# An antibody Fv against a Synechococcus DUF2513 domain-containing protein

Target sequence: MFSDPFIDEQFIRKLLRDINERRNDLPLHDRKIWPDAPDKILDHLQIIIDHNLIEGALIPFRGERTICIDKITWQGEEVLNRSS

Starting Fv, with VH and VL each numbered sequentially: VH: QVQLTESGPGLVAPSQSLSITCTVSGFTHKLHNDHWVRQPPGKGLEWLVVIDFEGDESYNSALKSRLSISKDNSKSQVFLKMNSLQTDDTAMYYCAREAADTYWGQGTTLTVSS VL: DIELTQSPATLSVTPGDSVSLSCRASQSVGDFLHWYQQKSHESPRLLIKYVSELVSGIPSRFSGSGSGTDFTLSINSVETEDFGMYFCQQVYEYPRTFGGGTKLEIK

Predicted starting complex, target first:
């Protein structure tokens, strides 16, 4: 799945589940799902975007890192549907 | 494939108003910020205004009283209005759409001359 | 408003030289600093996002570094197509602001 051994796949799946619980409200920016959105979450959202698991982007917004989330991709749905 | 095209009047007399339209094609994402930027001949870039993805507007401090921005998402258009034009408003006017990357139009020239 | 000061105003070089362009902010902008290239009669072209992220399609001879208030655009082995204007832009807050630009010209 991920070639980088430092990628926390369990955390990626948690974030995808959090997004999926709000899928009918998309598009949303990150702090609508995670009000404090620490750097760890923002960094992993970027990994999720880079691996095409969601459609989204970092968009500068009012002096803060903001990840805007449009939809979960087919590849993201496959990750969500896998048994662990 | 993302294309932004500005359309404006070209030549305007002092004290009149400017209306410029930016038409966006080939852009498929829902969230973005739309900006206007101008550049006087032979000079640097001057940021004018944004309408952000929440619909909030922010303005260049010196020009705030003369500027407005609006958009029509159904037509993929962004509008700039600028009142009380003076000769030093002569510039190239660009629209830009900020998302993961920032996409710029080719610009439209405004000349303010009596 | 956050002021961006670019130096030098003009940089005259021979193709093959390596150069560095400076951008300094009047207050911290973190990593929210972009670099643009603008050739004569063209729209600005985004080169580098967030200090150091090279935009797809931009040659690897371009690089960026810095943080906070002090930022650098470097061009390793300038090519003839690199001559033109270079602008920094802070994207930390509104109003957005640009630096005054550095003109890169042939010696």
């Amino acid at each position: 799945m991920f070639s980088d051994p430092f990628i926390d796949e369990q955390f990626i799946r948690k974030l995808l589940r959090d997004i999926n619980e709000r899928r009918n409200d998309l598009p949303l920016h990150d702090r609508k799902i995670w009000p404090d959105a620490p750097d760890k979450i923002l960094d992993h959202l970027q990994i999720i975007i880079d691996h095409n698991l969601i459609e989204g982007a970092l968009i500068p917004f009012r002096g803060e890192r903001t990840i805007c989330i449009d939809k979960i991709t087919w590849q993201g749905e496959e990750v969500l549907n896998r048994s662990s | 494939q993302v294309q932004l095209t500005e359309s404006g009047p070209g030549l305007v007399a002092p004290s009149q108003s400017l209306s410029i339209t930016c038409t966006v094609s080939g852009f498929t994402h829902k969230l973005h910020n739309d900006h206007w930027v101008r550049q006087p001949p032979g000079k640097g870039l001057e940021w004018l205004v944004v309408i952000d993805f929440e619909g909030d507007e922010s303005y260049n401090s010196a020009l705030k009283s003369r500027l407005s921005i609006s958009k029509d998402n159904s037509k993929s258009q962004v509008f700039l209005k600028m009142n009380s034009l003076q000769t030093d408003d002569t510039a190239m006017y660009y629209c830009a759409r900020e998302a993961a990357d920032t996409y710029w139009g080719q610009g439209t020239t405004l000349t303010v001359s009596s | 408003d956050i002021e961006l000061t670019q130096s030098p105003a003009t940089l005259s070089v021979t193709p093959g030289d390596s150069v560095s362009l400076s951008c300094r902010a009047s207050q911290s902008v973190g990593d929210f600093l972009h670099w643009y290239q603008q050739k004569s009669h063209e729209s600005p072209r985004l080169l580098i996002k967030y200090v150091s992220e090279l935009v797809s399609g931009i040659p690897s001879r371009f690089s960026g570094s810095g943080s906070g208030t002090d930022f650098t655009l470097s061009i390793n082995s300038v090519e003839t197509e690199d001559f033109g204007m270079y602008f920094c832009q802070q994207v930390y807050e509104y109003p957005r602001t640009f630096g005054g630009g550095t003109k890169l010209e042939i010696k």

All structures and all effects on binding described here are computed, not measured.

## The VH loops and neighboring VL contacts

Mutant 1 changes VH Lys30 to Tyr and VH Glu98 to Val in the starting design, the initial reference. The old residues rest against target Pro27 and Pro60, respectively. The predicted outcome is a loss of binding. No reliable pose emerges, and neither substitution can be singled out.

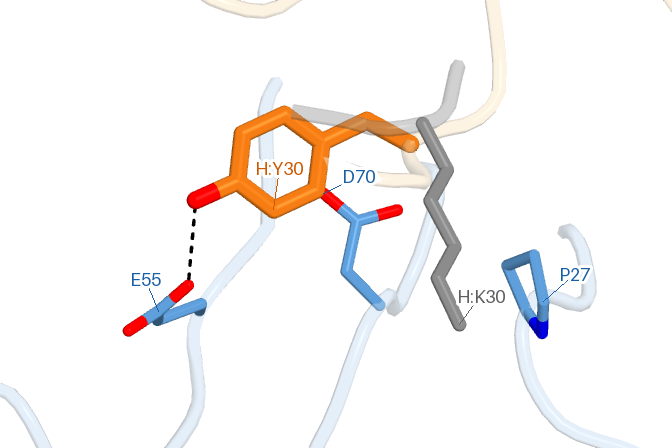
VH Lys30 to Tyr, with the old side chain gray, the new one orange, and target Pro27, Glu55 and Asp70 blue. Here and below, any dashes link polar atoms that lie close in one sampled model; the description keeps to bonds found in a majority of the models.

Mutant 2 changes VH Asp52, which forms a salt bridge with target Arg62, to Ser. Modelled in the reference, this seems unfavorable to binding. The new contacts are uncertain, but losing the charge pair is a likely cause.

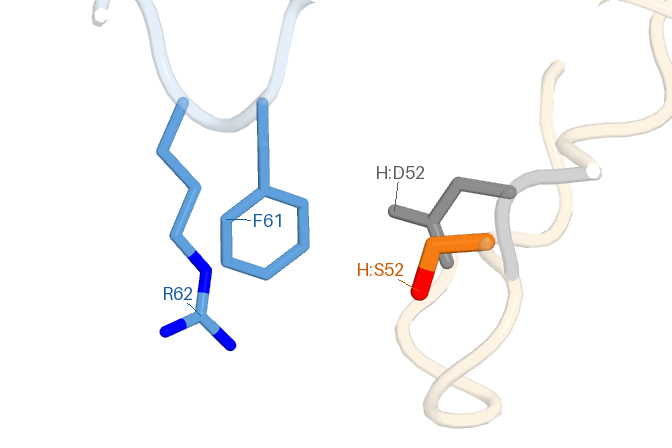
VH Asp52 to Ser, with target Phe61 and Arg62.

Mutant 3 combines VH Asn33 to Leu with VL Tyr92 to His. The asparagine hydrogen-bonds to the backbone of target Pro60, while the tyrosine lies against target Gly63 and shares a backbone hydrogen bond with it. This mutant is predicted to be the stronger binder and becomes the reference. VH Leu33 meets target Ile59, and VL His92 only grazes target Gly63. VH Leu31 gains target Leu28 and His29, while VH Glu98 leaves target Pro60. Added packing may outweigh the lost hydrogen bonds.

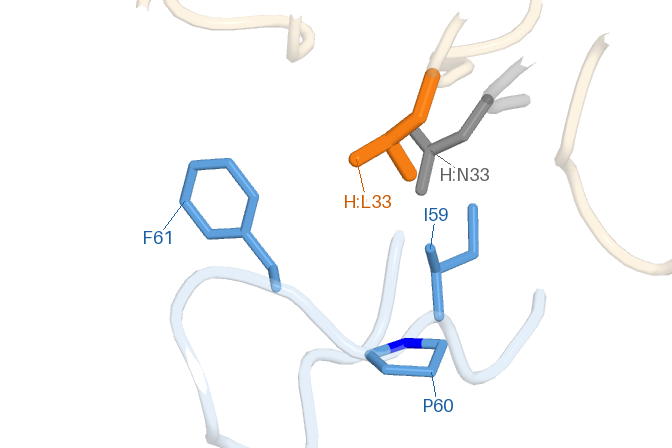
VH Asn33 to Leu, with target Ile59, Pro60 and Phe61.

Mutant 4 changes VH Leu31, nestled among target Pro27, Leu28, His29 and Cys68, to Asp. It is expected to bind far less avidly than the reference. Its placement is unresolved, but this largely nonpolar patch probably cannot repay the cost of stripping water from a carboxylate.

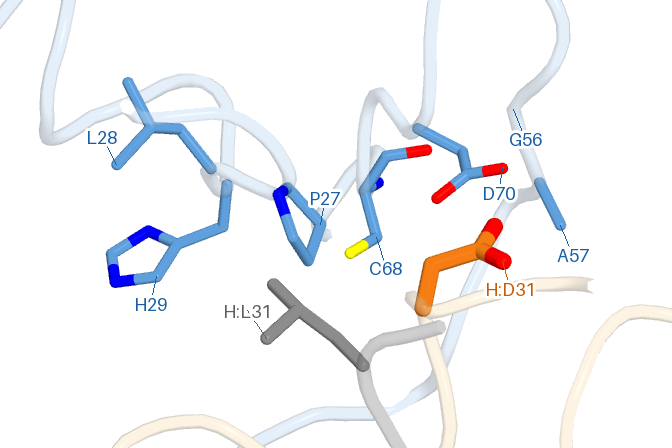
VH Leu31 to Asp, with target Pro27, Leu28, His29, Cys68 and Asp70.

Mutant 5 changes VH Glu54 to Gln. On the target, the glutamate forms a salt bridge with Lys32, hydrogen-bonds to His29 and touches Phe61 and Arg62. Computationally, the mutant binds very unfavorably compared with the reference, and its pose is uncertain. Glutamine keeps roughly the same shape, so the negative charge is probably what matters.

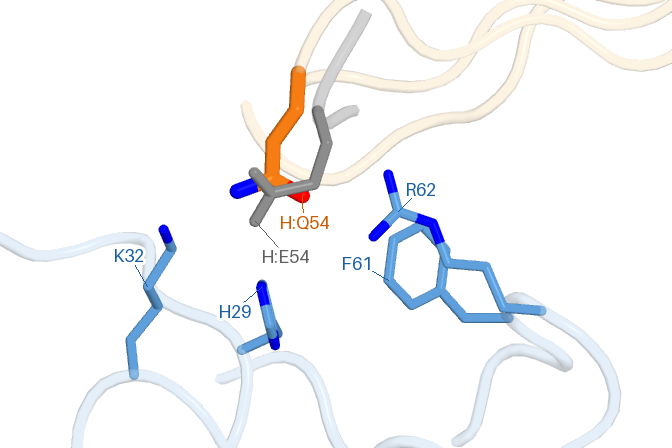
VH Glu54 to Gln, overlaid on the reference pose, with target His29, Lys32, Phe61 and Arg62.

Mutant 6 pairs VH Asp52 to Asn with VL Phe32 to Tyr. The aspartate touches target Phe61 and pairs with Arg62, and the phenylalanine covers target Pro60, Glu64 and Arg65. What follows for predicted binding is severe impairment, with no dependable structure. Neutralizing the aspartate plausibly hurts again, though the added hydroxyl may contribute.

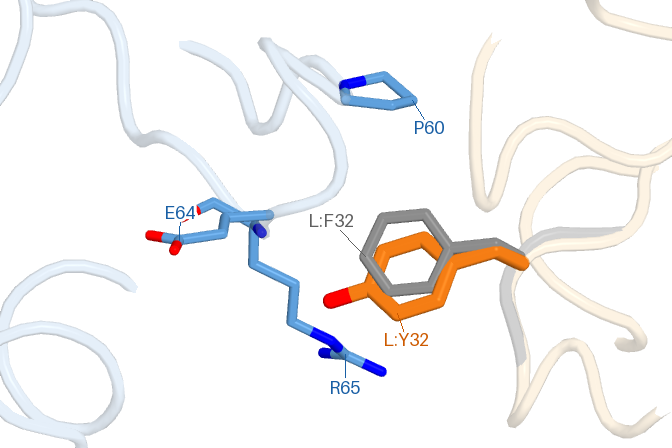
VL Phe32 to Tyr, overlaid on the reference pose, with target Pro60, Glu64 and Arg65.

Mutant 7 changes VH Leu31 to Gly and VL Tyr50 to Glu. The leucine occupies the target's Pro27 patch, while the tyrosine contacts target Leu58 and Pro60 and hydrogen-bonds to the former's backbone. The computed outcome is a large loss of binding. No contacts can be assigned, but both substitutions remove nonpolar surface that probably supports the interface.

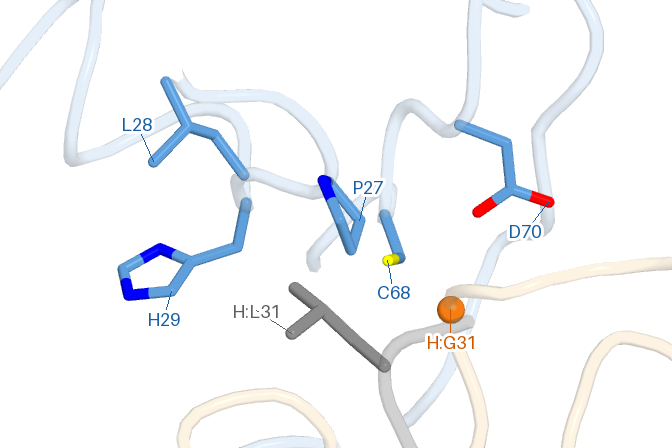
VH Leu31 to Gly, with target Pro27, Leu28, His29 and Cys68.

## Around target Pro60

Mutant 8 changes VL Arg96, which hydrogen-bonds to the backbone of target Pro60, to Tyr. In the model this seems favorable to binding, and it is carried forward. The tyrosine only brushes target Pro60, and VL Tyr50 loses its packing against target Leu58, so the contacts do not explain the gain. Removing a positive charge facing the target's arginine-bearing loop may help.

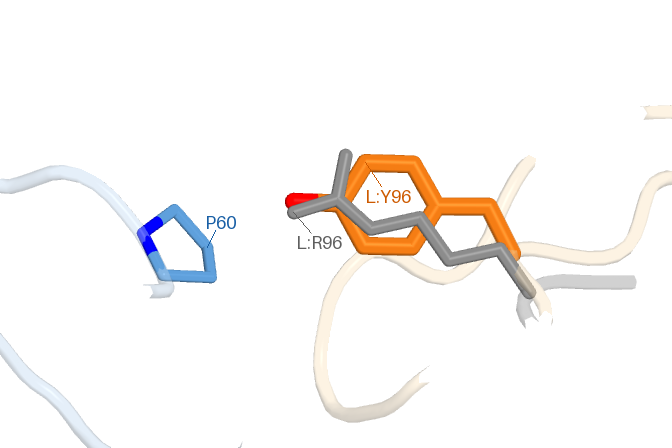
VL Arg96 to Tyr, with target Pro60.

Mutant 9 returns VH Leu33, now in light contact with target Ile59, Pro60 and Phe61, to Asn. It is predicted to be a weaker binder than the reference. The hydrogen bond to the target's Pro60 backbone returns and some packing is regained elsewhere, yet leucine is preferred. Burying a polar amide may cost more than its bond repays.

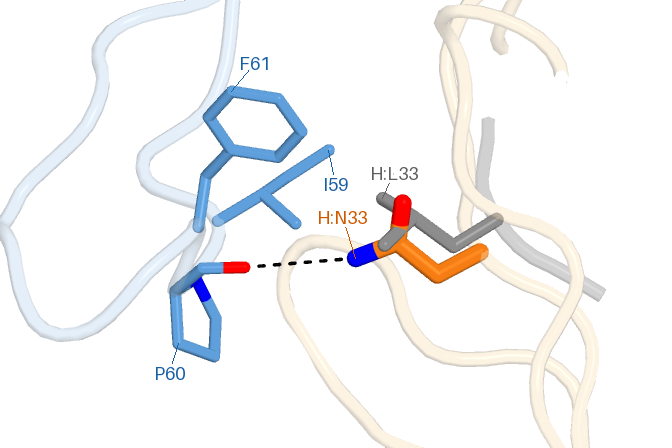
VH Leu33 to Asn, with target Ile59, Pro60 and Phe61.

## Around target Cys68 and Arg65

Mutant 10 changes VH Leu31 to Arg and VH Asp56 to Glu. The leucine sits between target Pro27 and Cys68, and the aspartate forms a salt bridge with target Arg62. This mutant is expected to bind much less avidly than the reference, and finds no convincing pose. Arginine probably suits the nonpolar patch poorly, although the longer acid could also disturb the bridge.

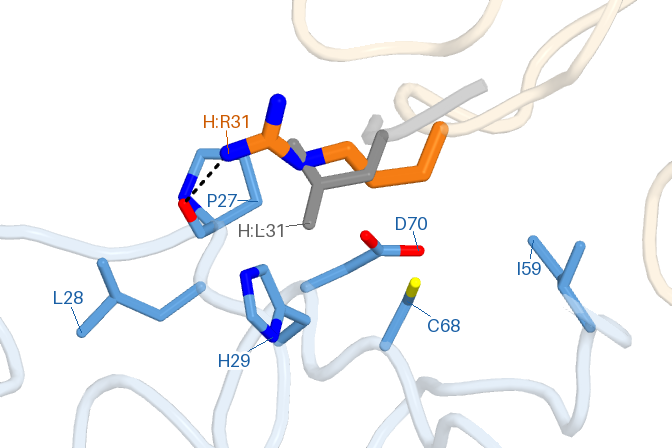
VH Leu31 to Arg, with target Pro27, Leu28, His29 and Cys68.

Mutant 11 changes VH Leu31, on that same patch, to Ile, and VL Phe32, now against target Leu58, Pro60 and Arg65, to Leu. Computationally, it binds unfavorably compared with the reference. The pose shifts: VH Ile31 meets target Pro27, Ile59, Cys68, Ile69 and Asp70, and VL Leu32 meets target Gly63, Glu64 and Arg65. Despite some new packing elsewhere, VH Asp52 loses its salt bridge, and both it and VH Phe53 leave target Phe61, which may explain the decline.

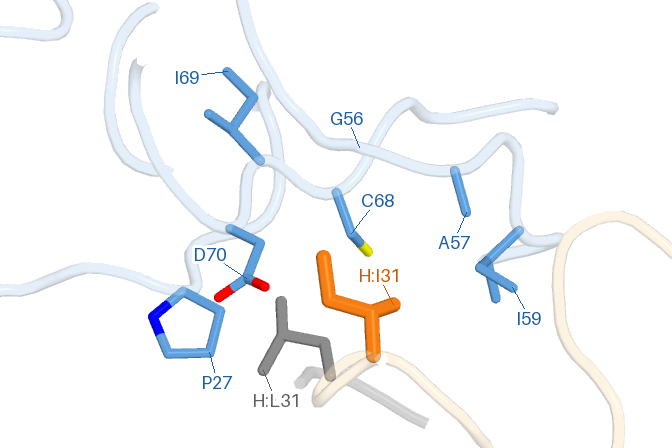
VH Leu31 to Ile, with target Pro27, Ile59, Cys68, Ile69 and Asp70.

Mutant 12 combines VH Phe53 to Leu with VL Tyr50 to Phe. VH Phe53 touches target His29, Phe61 and Cys68, and the tyrosine hydrogen-bonds to the target's Leu58 backbone. What follows for predicted binding is enhancement, making this the reference. VH Leu53 keeps the old contacts and adds target Ile59, while VL Phe50 lies across target Leu58, Ile59, Pro60 and Arg65. The VH Leu31 backbone gains a hydrogen bond to target Asp70, and VL Phe32 gains target Gly63 and Glu64. Better nonpolar fit is a likely reason, with each substitution's share unknown.

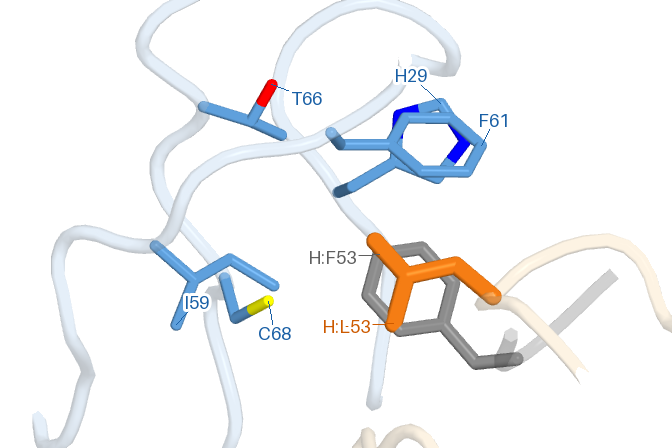
VH Phe53 to Leu, with target His29, Ile59, Phe61 and Cys68.

Mutant 13 changes VL Glu53, salt-bridged to target Arg65, to Tyr, and VL Tyr96, which skims target Pro60, to Leu. The predicted outcome is no real change in binding, so the reference stays. Neither new residue holds a lasting contact, though VH Ala100 reaches target Ala57. This bridge may be dispensable, unless other changes compensate.

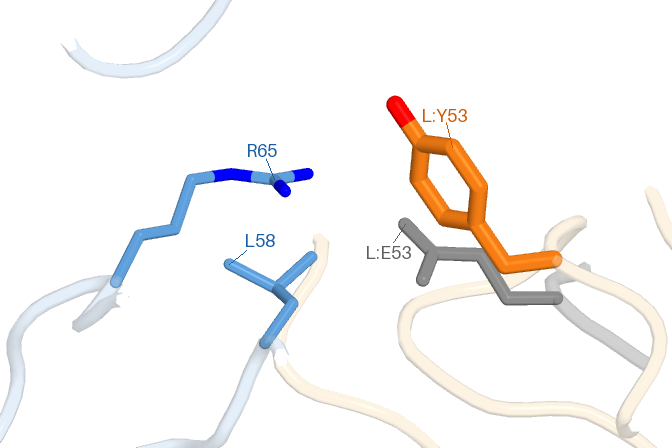
VL Glu53 to Tyr, with target Leu58 and Arg65.

Mutant 14 changes VH Leu31, on the target's Pro27 patch, to Met, and VL Val91, against target Pro60, to Trp. Modelled in the reference, the pair seems unfavorable to binding. Both positions keep the same partners, so the contacts leave the loss unexplained.

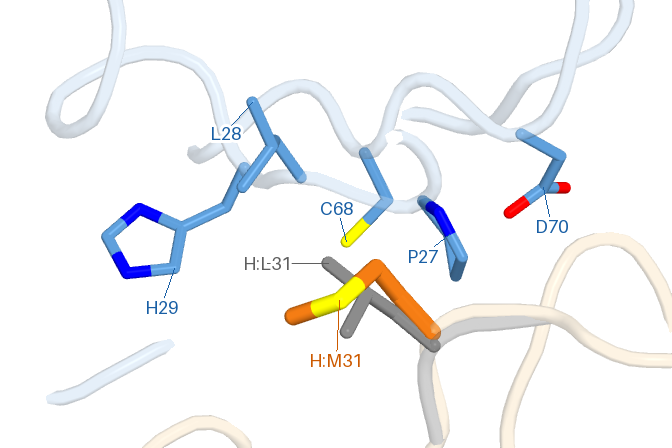
VH Leu31 to Met, with target Pro27, Leu28, His29, Cys68 and Asp70.

Mutant 15 changes only VL Phe32, which spans target Pro60, Gly63, Glu64 and Arg65, to Leu. It is predicted to be neither stronger nor weaker than the reference and is not kept. The leucine retains just target Gly63, while VH Glu98 regains target Pro60. The ring appears optional, which points to VH Ile31 as the liability in mutant 11, although the backgrounds differ.

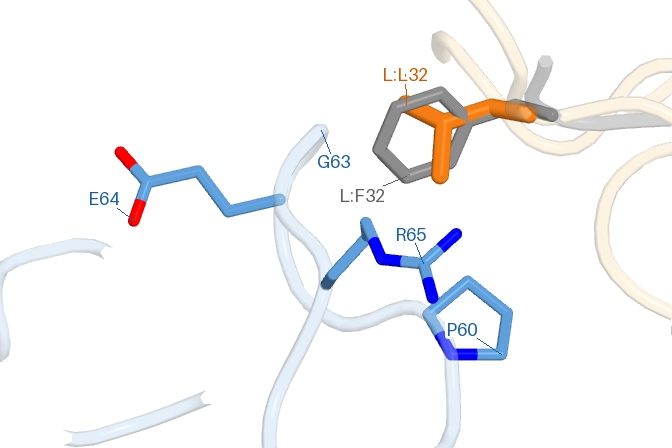
VL Phe32 to Leu, with target Pro60, Gly63, Glu64 and Arg65.

## The whole interface

The best design is mutant 12, carrying VH Leu33 and Leu53 with VL Phe50, His92 and Tyr96. Its interface is modelled with confidence, and it is predicted to bind far better than the start.

Final sequence: VH: QVQLTESGPGLVAPSQSLSITCTVSGFTHKLHLDHWVRQPPGKGLEWLVVIDLEGDESYNSALKSRLSISKDNSKSQVFLKMNSLQTDDTAMYYCAREAADTYWGQGTTLTVSS VL: DIELTQSPATLSVTPGDSVSLSCRASQSVGDFLHWYQQKSHESPRLLIKFVSELVSGIPSRFSGSGSGTDFTLSINSVETEDFGMYFCQQVHEYPYTFGGGTKLEIK

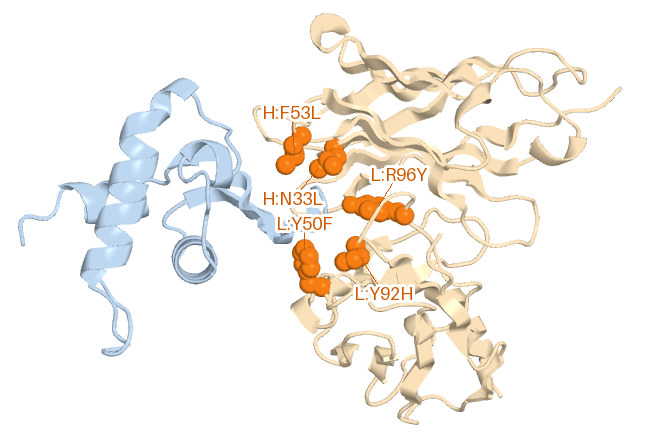
The final complex, with the target pale blue, the binder pale orange, and side chains that differ from the start as orange spheres.

The predictions favor nonpolar packing flanked by acids. VH position 31 prefers leucine against target Pro27, Leu28, His29 and Cys68. Every mutant replacing it fares worse, especially those with a charge or glycine there, though only Asp is tested alone. Along target Leu58 to Phe61, the models favor VH Leu33 and the pairing of VH Leu53 with VL Phe50. VH Asp52, Glu54 and Asp56 complement target Arg62 and Lys32, and neutralizing either of the first two is best avoided. VL position 96 does better with tyrosine than arginine, while VL position 32 tolerates leucine. A hydrogen bond to the target backbone is not, by itself, a reason to keep a residue.